The site on this target, a DUF2255 family protein from Limosilactobacillus, poses a problem of mixed chemistry. Leucines, prolines and a tryptophan offer nonpolar surface to bury, but an arginine and a glutamate lie among them. A binder has to cover the greasy parts without leaving those charges stripped of water and short of partners.

Target sequence: MRWAKKEIEQINTTQVIHNKPLNNDNTFFEERPIWVVAFTNRLFVRAELGIETKWYKKCIANGGVIDVLGQSYHVIYVPVTNPQTIKCVTQKYLDKYHWQLPIKLMISRNVENSTLELIKK

Starting design, a three-helix minibinder of 69 residues: MTLDEVIKKILRYLYRLQILFGSPEAQRQRKELQKRFVELEAEGTPEAEKEIRKVSKELKELADYFENQ

Folding the sequences together gives this model.
Amino acid sequence: MRWAKKEIEQINTTQVIHNKPLNNDNTFFEERPIWVVAFTNRLFVRAELGIETKWYKKCIANGGVIDVLGQSYHVIYVPVTNPQTIKCVTQKYLDKYHWQLPIKLMISRNVENSTLELIKK
Amino acid sequence: MTLDEVIKKILRYLYRLQILFGSPEAQRQRKELQKRFVELEAEGTPEAEKEIRKVSKELKELADYFENQ
Repeated sequence: MRWAKKEIEQINTTQVIHNKPLNNDNTFFEERPIWVVAFTNRLFVRAELGIETKWYKKCIANGGVIDVLGQSYHVIYVPVTNPQTIKCVTQKYLDKYHWQLPIKLMISRNVENSTLELIKK
Repeated sequence: MTLDEVIKKILRYLYRLQILFGSPEAQRQRKELQKRFVELEAEGTPEAEKEIRKVSKELKELADYFENQ
């Protein structure tokens, strides 16, 4: 399903979303806040340890739930491989988080390779 | 462990701490360690490198403490 414009506006107003990847048995692996960016009404996240991040692997395998401002969304996580899309997502990370020191990590090559698109189920 | 690897760990701990923080004391401790890291990185001496490794350990301890609350 496509993200509604109102949903994108809400997500753009918050610093984090709460990410709840699923285990194979449909229990939650964890609940953690993570950074989130939007580009052309599409949503993207990155994993701070790159593709070796445990929650990254769970997300790809099983999908998950994200919590945003009291709303919950069932999502699938699709790896982004298009280099131009990755560059645009990097620019959105810089636009949103540039004054925070961890931005240096989140725009690094290894973390860029962990870019996931969130698609509503 | 190389200095570059230590710095990546520092940035990961700062990332987690910035988004996990609930208390003013946690924010103050994170900000103090971050400021010290930035100053040491700019200094660039062998003595500063040794202190950066200590900052990494302090950040790890801080992140672990708050994750267990």

All structures and binding effects here are computed rather than measured, and they may be mistaken.

At the start, the binder's first helix supplies most of the interface, including Leu11, Arg12, Tyr15, Gln18 and Ile19. Its Gln34 and Phe37, on the second helix, rest against target Leu101, and its Glu67, on the third, forms a salt bridge with target Arg32. Each trial alters the best design so far, called the parent.

## Trial 1: Lys57

The p.Lys57Glu variant of the binder is predicted to keep its affinity. This third-helix position makes no lasting contact with the target as either lysine or glutamate, which probably explains why reversing its charge matters little. The parent is unchanged.

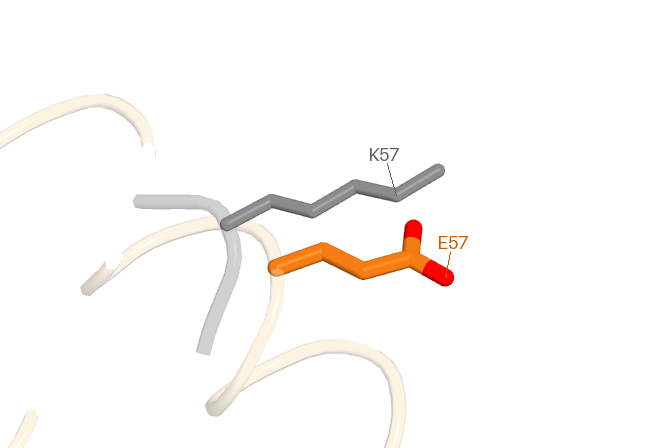
p.Lys57Glu, with the old side chain gray and the new one orange; target residues, blue in these close-ups, are too distant to appear. These views use one predicted model apiece and draw its polar contacts as dashes; the text follows the consensus of the predictions, so the two can differ.

## Trial 2: Ile19 and Phe37

In the modelled complex, p.Ile19Val + p.Phe37His is a strongly affinity-reducing change. In the parent, Ile19 nestles against target Val16, Pro33 and Trp35, while Phe37 covers target Leu101. The variant cannot be placed reliably on the target. Both substitutions remove nonpolar surface, and either could be responsible. Neither is kept.

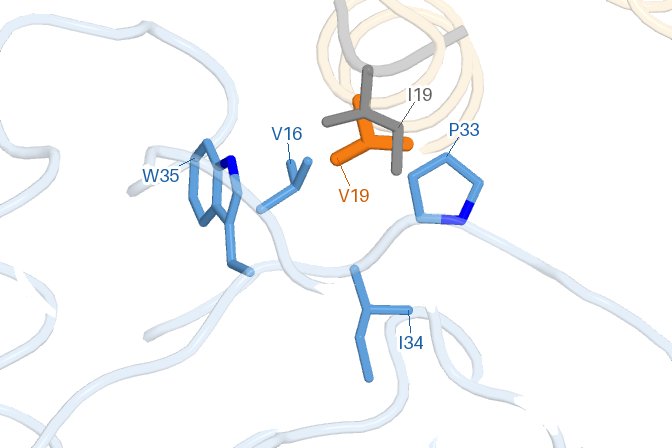
p.Ile19Val beside target Val16, Pro33 and Trp35.

## Trial 3: Arg12

Set against the parent, p.Arg12Trp shows inferior predicted binding. Binder Arg12 lies across target Leu49 and Leu105. Tryptophan keeps Leu49 and adds contact with target Glu48, including a hydrogen bond, but gives up Leu105. The salt bridge from binder Glu67 to target Arg32 also disappears. The new hydrogen bond apparently cannot repay these losses, so arginine stays.

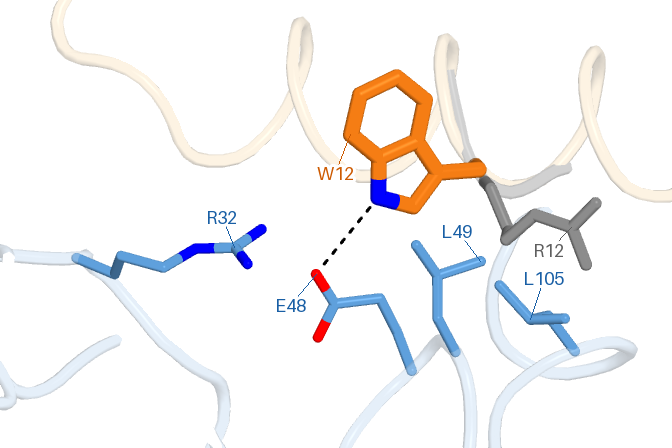
p.Arg12Trp among target Arg32, Glu48, Leu49 and Leu105.

## Trial 4: Ile19 and Phe37

The models suggest that p.Ile19Leu + p.Phe37Met binds much less strongly than the parent. No dependable binding arrangement emerges. Both replacements are hydrophobic, so greasiness alone seems insufficient: shape may matter at position 19 beside target Trp35, at position 37 beside target Leu101, or at both. The pair is dropped.

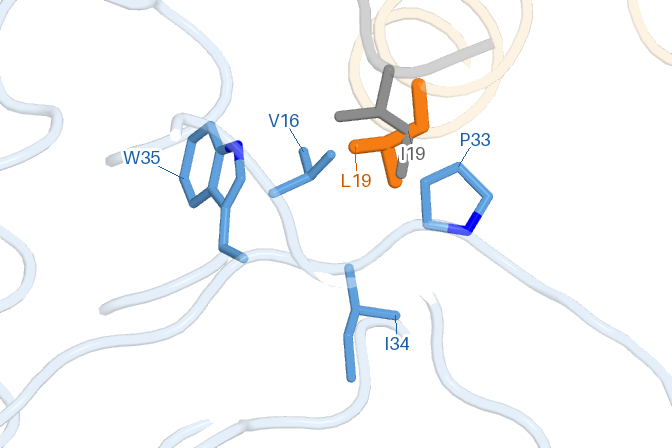
p.Ile19Leu next to target Val16, Pro33 and Trp35.

## Trial 5: Val6 and Arg12

By prediction, p.Val6Ala + p.Arg12Val likely makes a far tighter binder. Position 6 stays clear of the target. Val12 preserves the contacts with target Leu49 and Leu105, and binder Arg16 now settles against target Glu48 in a salt bridge. A compact, uncharged side chain plausibly suits the leucines and leaves room for Arg16, although a contribution from Ala6 cannot be excluded. This variant becomes the parent.

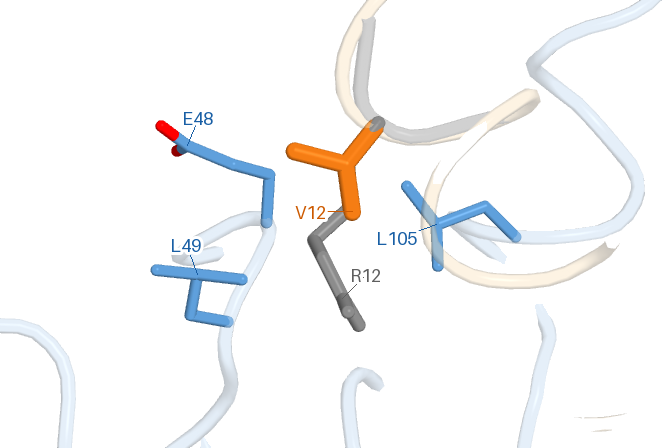
p.Arg12Val with target Glu48, Leu49 and Leu105.

## Trial 6: Gln18

If p.Gln18Phe is introduced, binding is expected to weaken. Binder Gln18 hydrogen-bonds to target Gln100 and touches both it and Pro102. Phenylalanine reaches target Trp35 and retains Gln100, but loses the hydrogen bond and Pro102, while binder Arg16 sits less snugly on target Glu48. The ring may be too bulky here, and is not adopted.

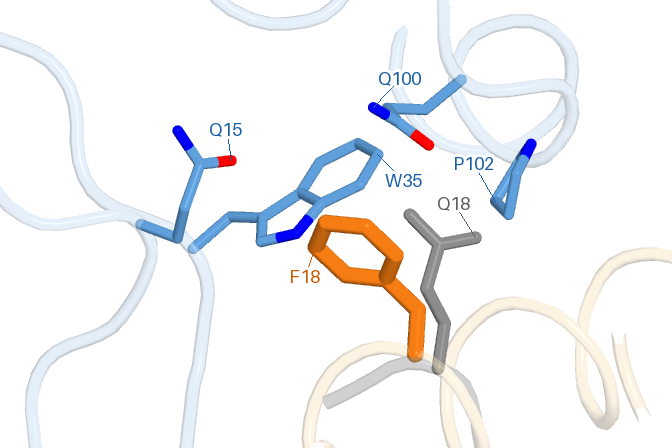
p.Gln18Phe near target Trp35, Gln100 and Pro102.

## Trial 7: Leu14 and Phe21

The p.Leu14Gly + p.Phe21Ser variant loses a great deal of predicted affinity. Binder Leu14 only grazes target Leu101 and Pro102, and glycine just brushes Pro102. In the following loop, Ser21 abandons the contact Phe21 makes with target Val16. Binder Leu11 gains target Lys104, but glycine tends to destabilize helices, which may compound the lost packing. The parent stands.

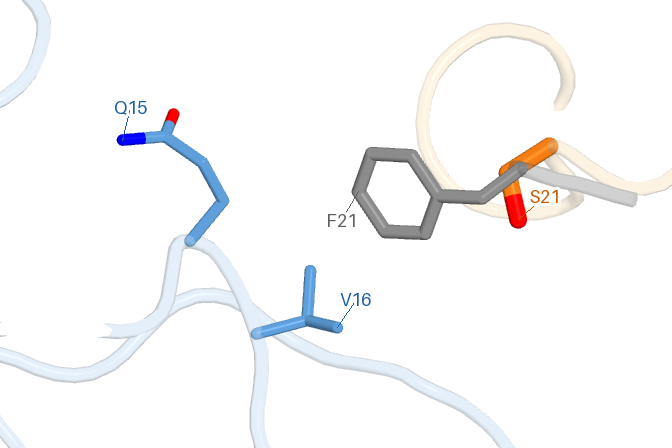
p.Phe21Ser beside target Gln15 and Val16.

## Trial 8: Arg16

For the computed complex, p.Arg16Met is an affinity-reducing change. Binder Arg16 pairs with target Glu48 while lying close to the like-charged target Arg32. Methionine hardly reaches either, and binder Gln18 and Phe21 lose packing as Leu11 and Leu20 gain some. The salt bridge appears to be worth more than relief from repulsion, so Arg16 remains.

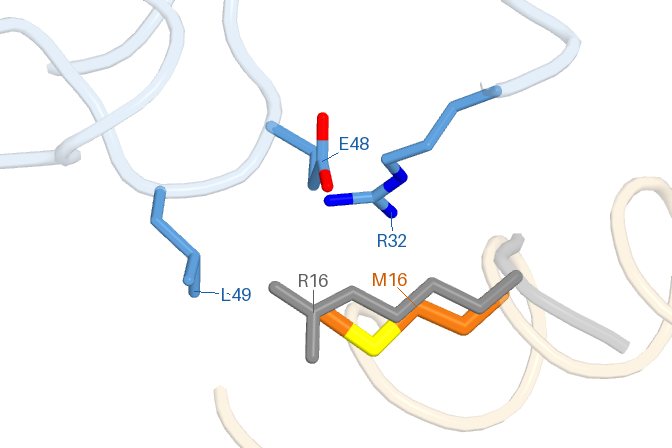
p.Arg16Met with target Arg32, Glu48 and Leu49.

## Trial 9: Tyr15 and Glu41

Compared with the parent, p.Tyr15Ser + p.Glu41Met is far inferior in predicted binding. Binder Tyr15 fits among target Trp35, Glu48, Pro102 and Met106 and hydrogen-bonds to the Trp35 backbone, whereas Glu41 merely skims target Lys104. The variant has no trustworthy placement. Serine's hydroxyl sits on too short a side chain to mimic tyrosine, the likelier cause. Both substitutions are discarded.

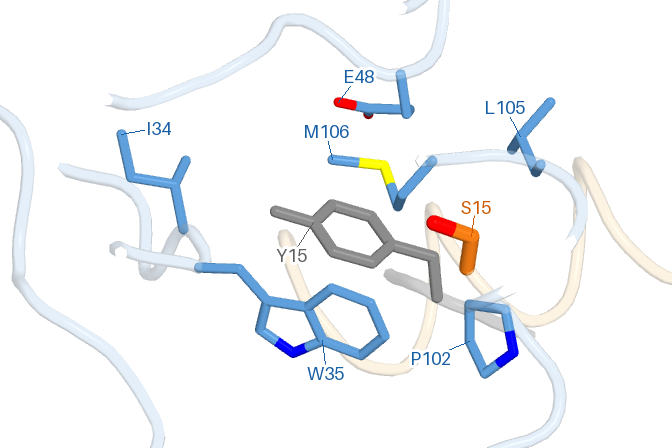
p.Tyr15Ser amid target Trp35, Glu48, Pro102 and Met106.

## Trial 10: Tyr15 and Glu41

It seems from the modelling that p.Tyr15Met + p.Glu41Tyr binds much less strongly than the parent. Again the complex is unresolved. Methionine offers nonpolar bulk at binder position 15, but neither a ring nor a hydroxyl for the target's Trp35 region. Tyr41 may contribute too, and the parent is retained.

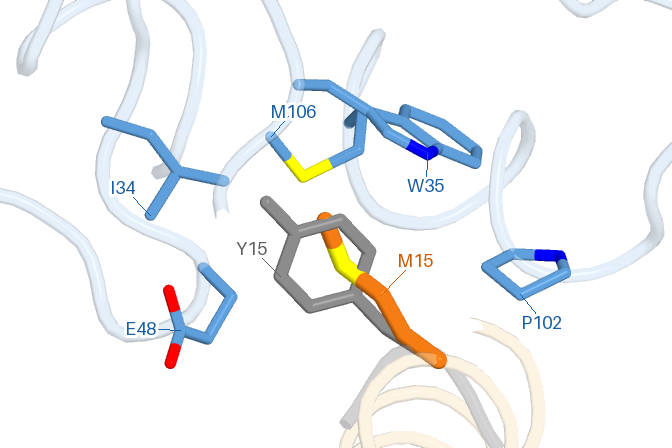
p.Tyr15Met amid target Trp35, Glu48, Pro102 and Met106.

## Trial 11: Leu11 and Gln18

The pair p.Leu11Phe + p.Gln18Arg likely makes a much looser binder, according to the prediction. Phe11 keeps leucine's contacts with target Leu101 and Leu105 and adds Lys104. Arg18 still hydrogen-bonds to target Gln100 but leaves Pro102. Binder Arg16 and Phe21 lose packing against target Glu48 and Val16, respectively, suggesting that the larger side chains unsettle the helix's fit. Neither is carried forward.

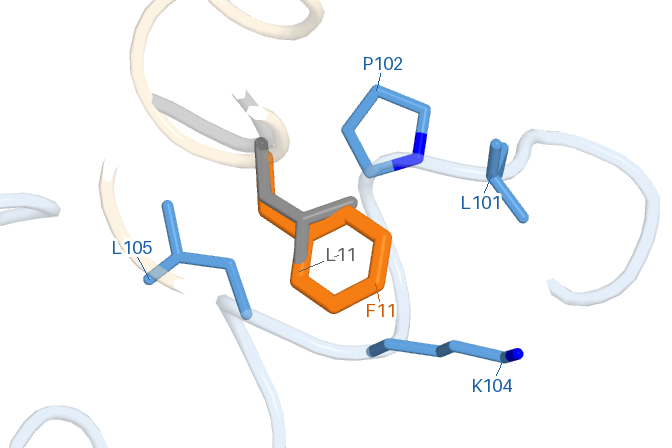
p.Leu11Phe against target Leu101, Pro102, Lys104 and Leu105.

## Trial 12: Leu11 and Glu67

With p.Leu11Phe + p.Glu67Asp in the binder, binding is expected to weaken sharply. Asp67 preserves the salt bridge to target Arg32. Phe11 again adds target Lys104, and binder Arg16 again loses its packing against target Glu48. The repetition casts suspicion on phenylalanine without isolating it, and shows that an extra contact need not help. The parent holds.

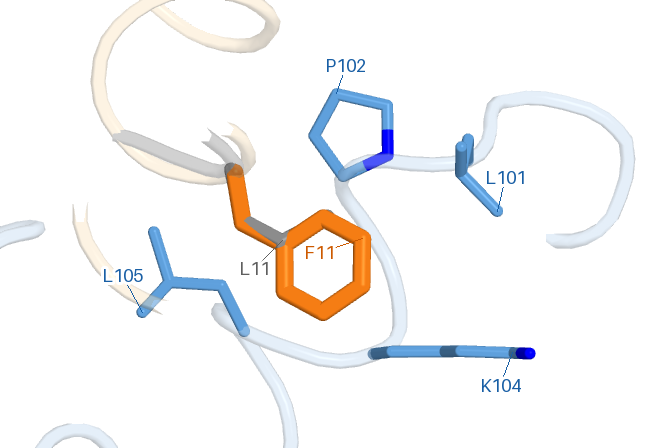
p.Leu11Phe with target Leu101, Lys104 and Leu105.

## Trial 13: Gln18 and Leu20

The p.Gln18Ile + p.Leu20Arg variant gains predicted affinity. Ile18 forfeits the hydrogen bond to target Gln100 but, unlike phenylalanine or arginine, stays against both Gln100 and Pro102. Arg20 reaches target Pro33, which Leu20 does not steadily touch in this parent, though it also approaches the positive target Arg32. Binder Phe21 leaves target Val16. Better packing at either substituted position could explain the gain, and both enter the new parent.

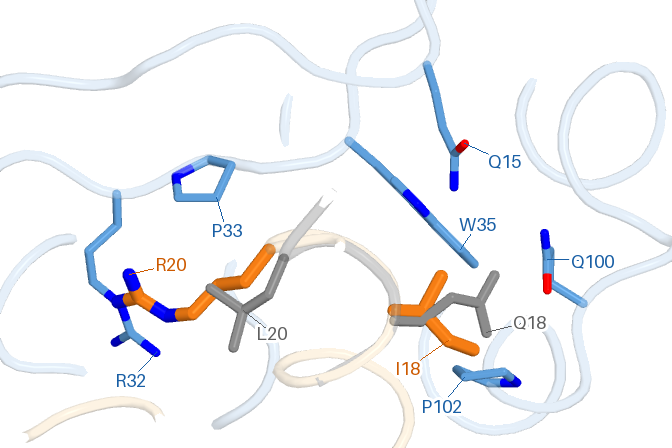
p.Gln18Ile + p.Leu20Arg near target Arg32, Pro33, Gln100 and Pro102.

## Trial 14: Tyr15

In the calculations, p.Tyr15Asp is a severely affinity-reducing change. The variant finds no credible seat on the target, and this time position 15 alone is responsible. Aspartate removes the ring and would put a negative charge near target Glu48, in largely nonpolar surroundings. Tyrosine stays.

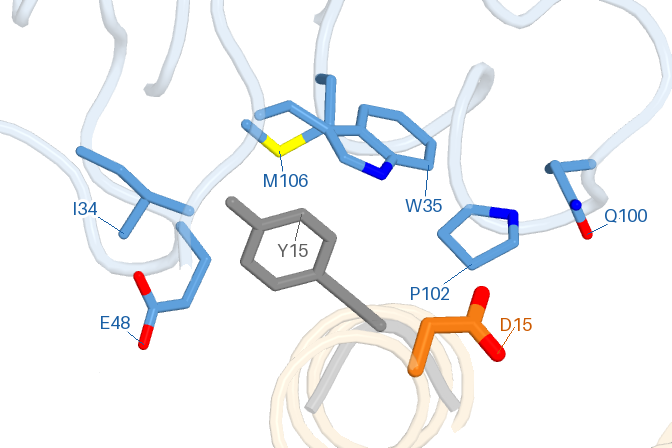
p.Tyr15Asp, overlaid on the parent's pose, with target Trp35, Glu48, Pro102 and Met106.

## Trial 15: Ile19

Against the parent, p.Ile19Thr shows superior predicted binding. Threonine keeps target Val16 and Trp35 and releases Pro33, so these contacts alone do not explain the gain. It is branched like isoleucine but smaller and more polar, which may suit this spot and give neighbouring binder Arg20 room. Thr19 joins the parent.

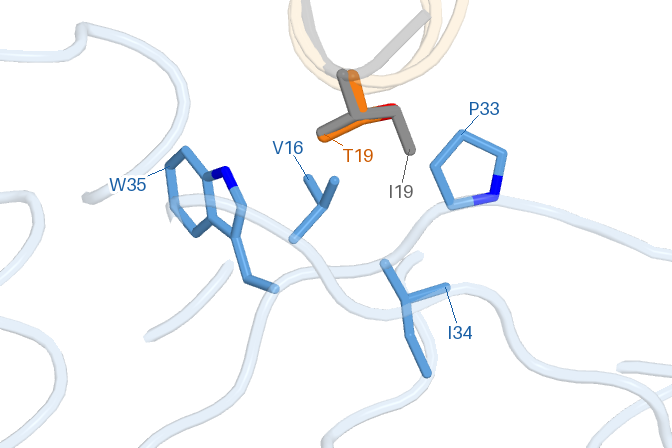
p.Ile19Thr beside target Val16, Pro33 and Trp35.

## Trial 16: Arg20

It appears that p.Arg20Tyr binds less strongly than the parent in the models. In this parent, Arg20 lies along target Arg32 and Pro33 and forms a salt bridge with Glu48. Tyrosine keeps only Pro33. Binder Thr19 gains a hydrogen bond to that proline's backbone and Phe21 regains target Val16, but Arg16 nears target Arg32. Losing the charge pair probably outweighs the gains, so Arg20 is kept.

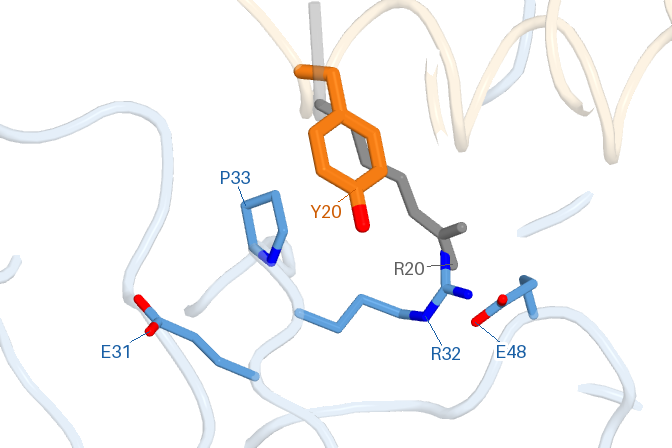
p.Arg20Tyr near target Arg32, Pro33 and Glu48.

## Trial 17: Lys8 and Leu11

The pair p.Lys8Gln + p.Leu11His is predicted to make a looser binder. Gln8 loses lysine's faint contact with target Leu105 and Asn110. His11 still meets target Leu101 and Leu105, but is a more polar partner for them. Although binder Thr19 gains a hydrogen bond to the target's Pro33 backbone, Arg20 loses target Arg32 and its salt bridge with Glu48. Either substitution could drive this, and neither is kept.

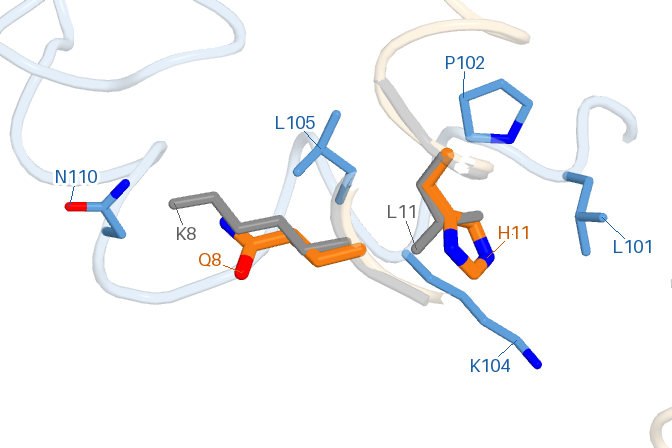
p.Lys8Gln + p.Leu11His with target Leu101, Leu105 and Asn110.

## Trial 18: Lys8 and Leu14

If p.Lys8Met + p.Leu14Val is introduced, predicted binding weakens greatly. The variant cannot be docked with confidence. Both binder positions only skirt the target, so their contacts do not explain the result; valine's lower helix propensity is one possibility. The parent is unchanged.

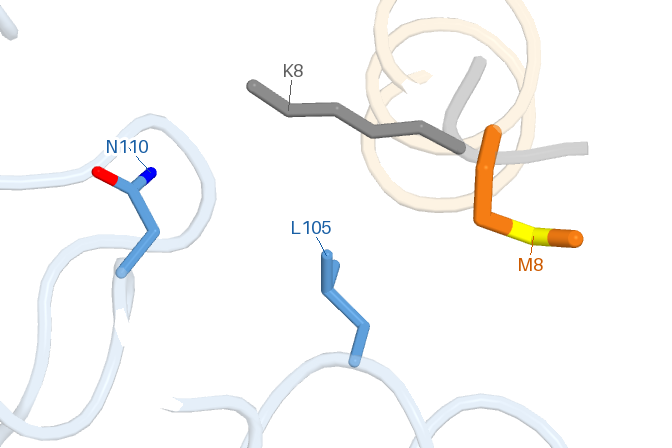
p.Lys8Met, overlaid on the parent's pose, with target Leu105 and Asn110.

## Trial 19: Lys8 and Phe37

The p.Lys8Arg + p.Phe37His variant loses much of its predicted affinity. Arg8 just brushes target Leu105, His37 lets go of target Leu101, and the binder shifts. Its Ile18 leaves target Gln100 and its Arg20 loses the salt bridge, even as Arg16 moves against target Glu48. Lost aromatic cover on Leu101 is a plausible, unisolated cause. The pair is set aside.

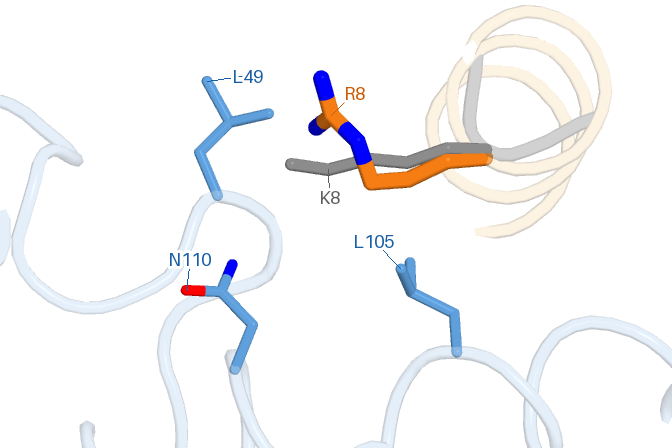
p.Lys8Arg near target Leu49, Leu105 and Asn110.

## What the target asks of a binder

The best design is the one from trial 15, carrying p.Val6Ala + p.Arg12Val + p.Gln18Ile + p.Ile19Thr + p.Leu20Arg. Its interface is modelled with confidence, and it is predicted to bind far better than the start.

Final sequence: MTLDEAIKKILVYLYRLITRFGSPEAQRQRKELQKRFVELEAEGTPEAEKEIRKVSKELKELADYFENQ

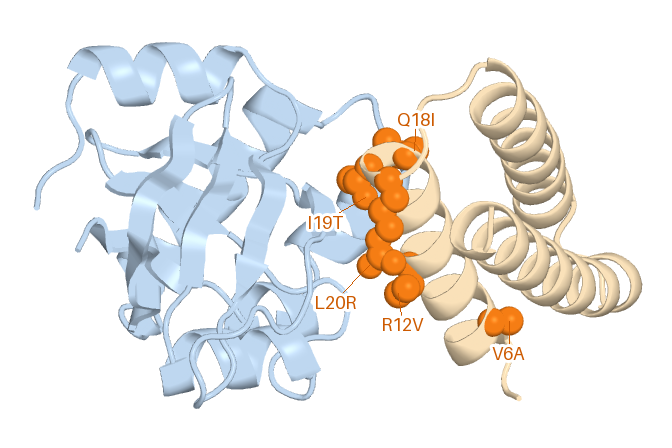
The final complex, with the target pale blue, the binder pale orange and side chains that differ from the start as orange spheres.

The predictions favor a first helix anchored by Tyr15, which combines aromatic packing with a hydrogen bond to the target's Trp35 backbone. Around it they favor modest aliphatic side chains: Leu11 and Val12 over the target's leucines, and Ile18 against target Gln100 and Pro102. Small, polar Thr19 suits target Val16 and Trp35, while binder Gln34 and Phe37 flank target Leu101.

For the charged patch, they favor arginines at binder positions 16 and 20 to pair with target Glu48, despite the nearby target Arg32, which takes an acidic partner at binder position 67.

They disfavor replacing Tyr15, exchanging either of those arginines for a neutral residue, and placing large aromatic rings at binder positions 12 or 18. On evidence from paired substitutions only, binder Leu11, Leu14 and Phe37 are also best left alone.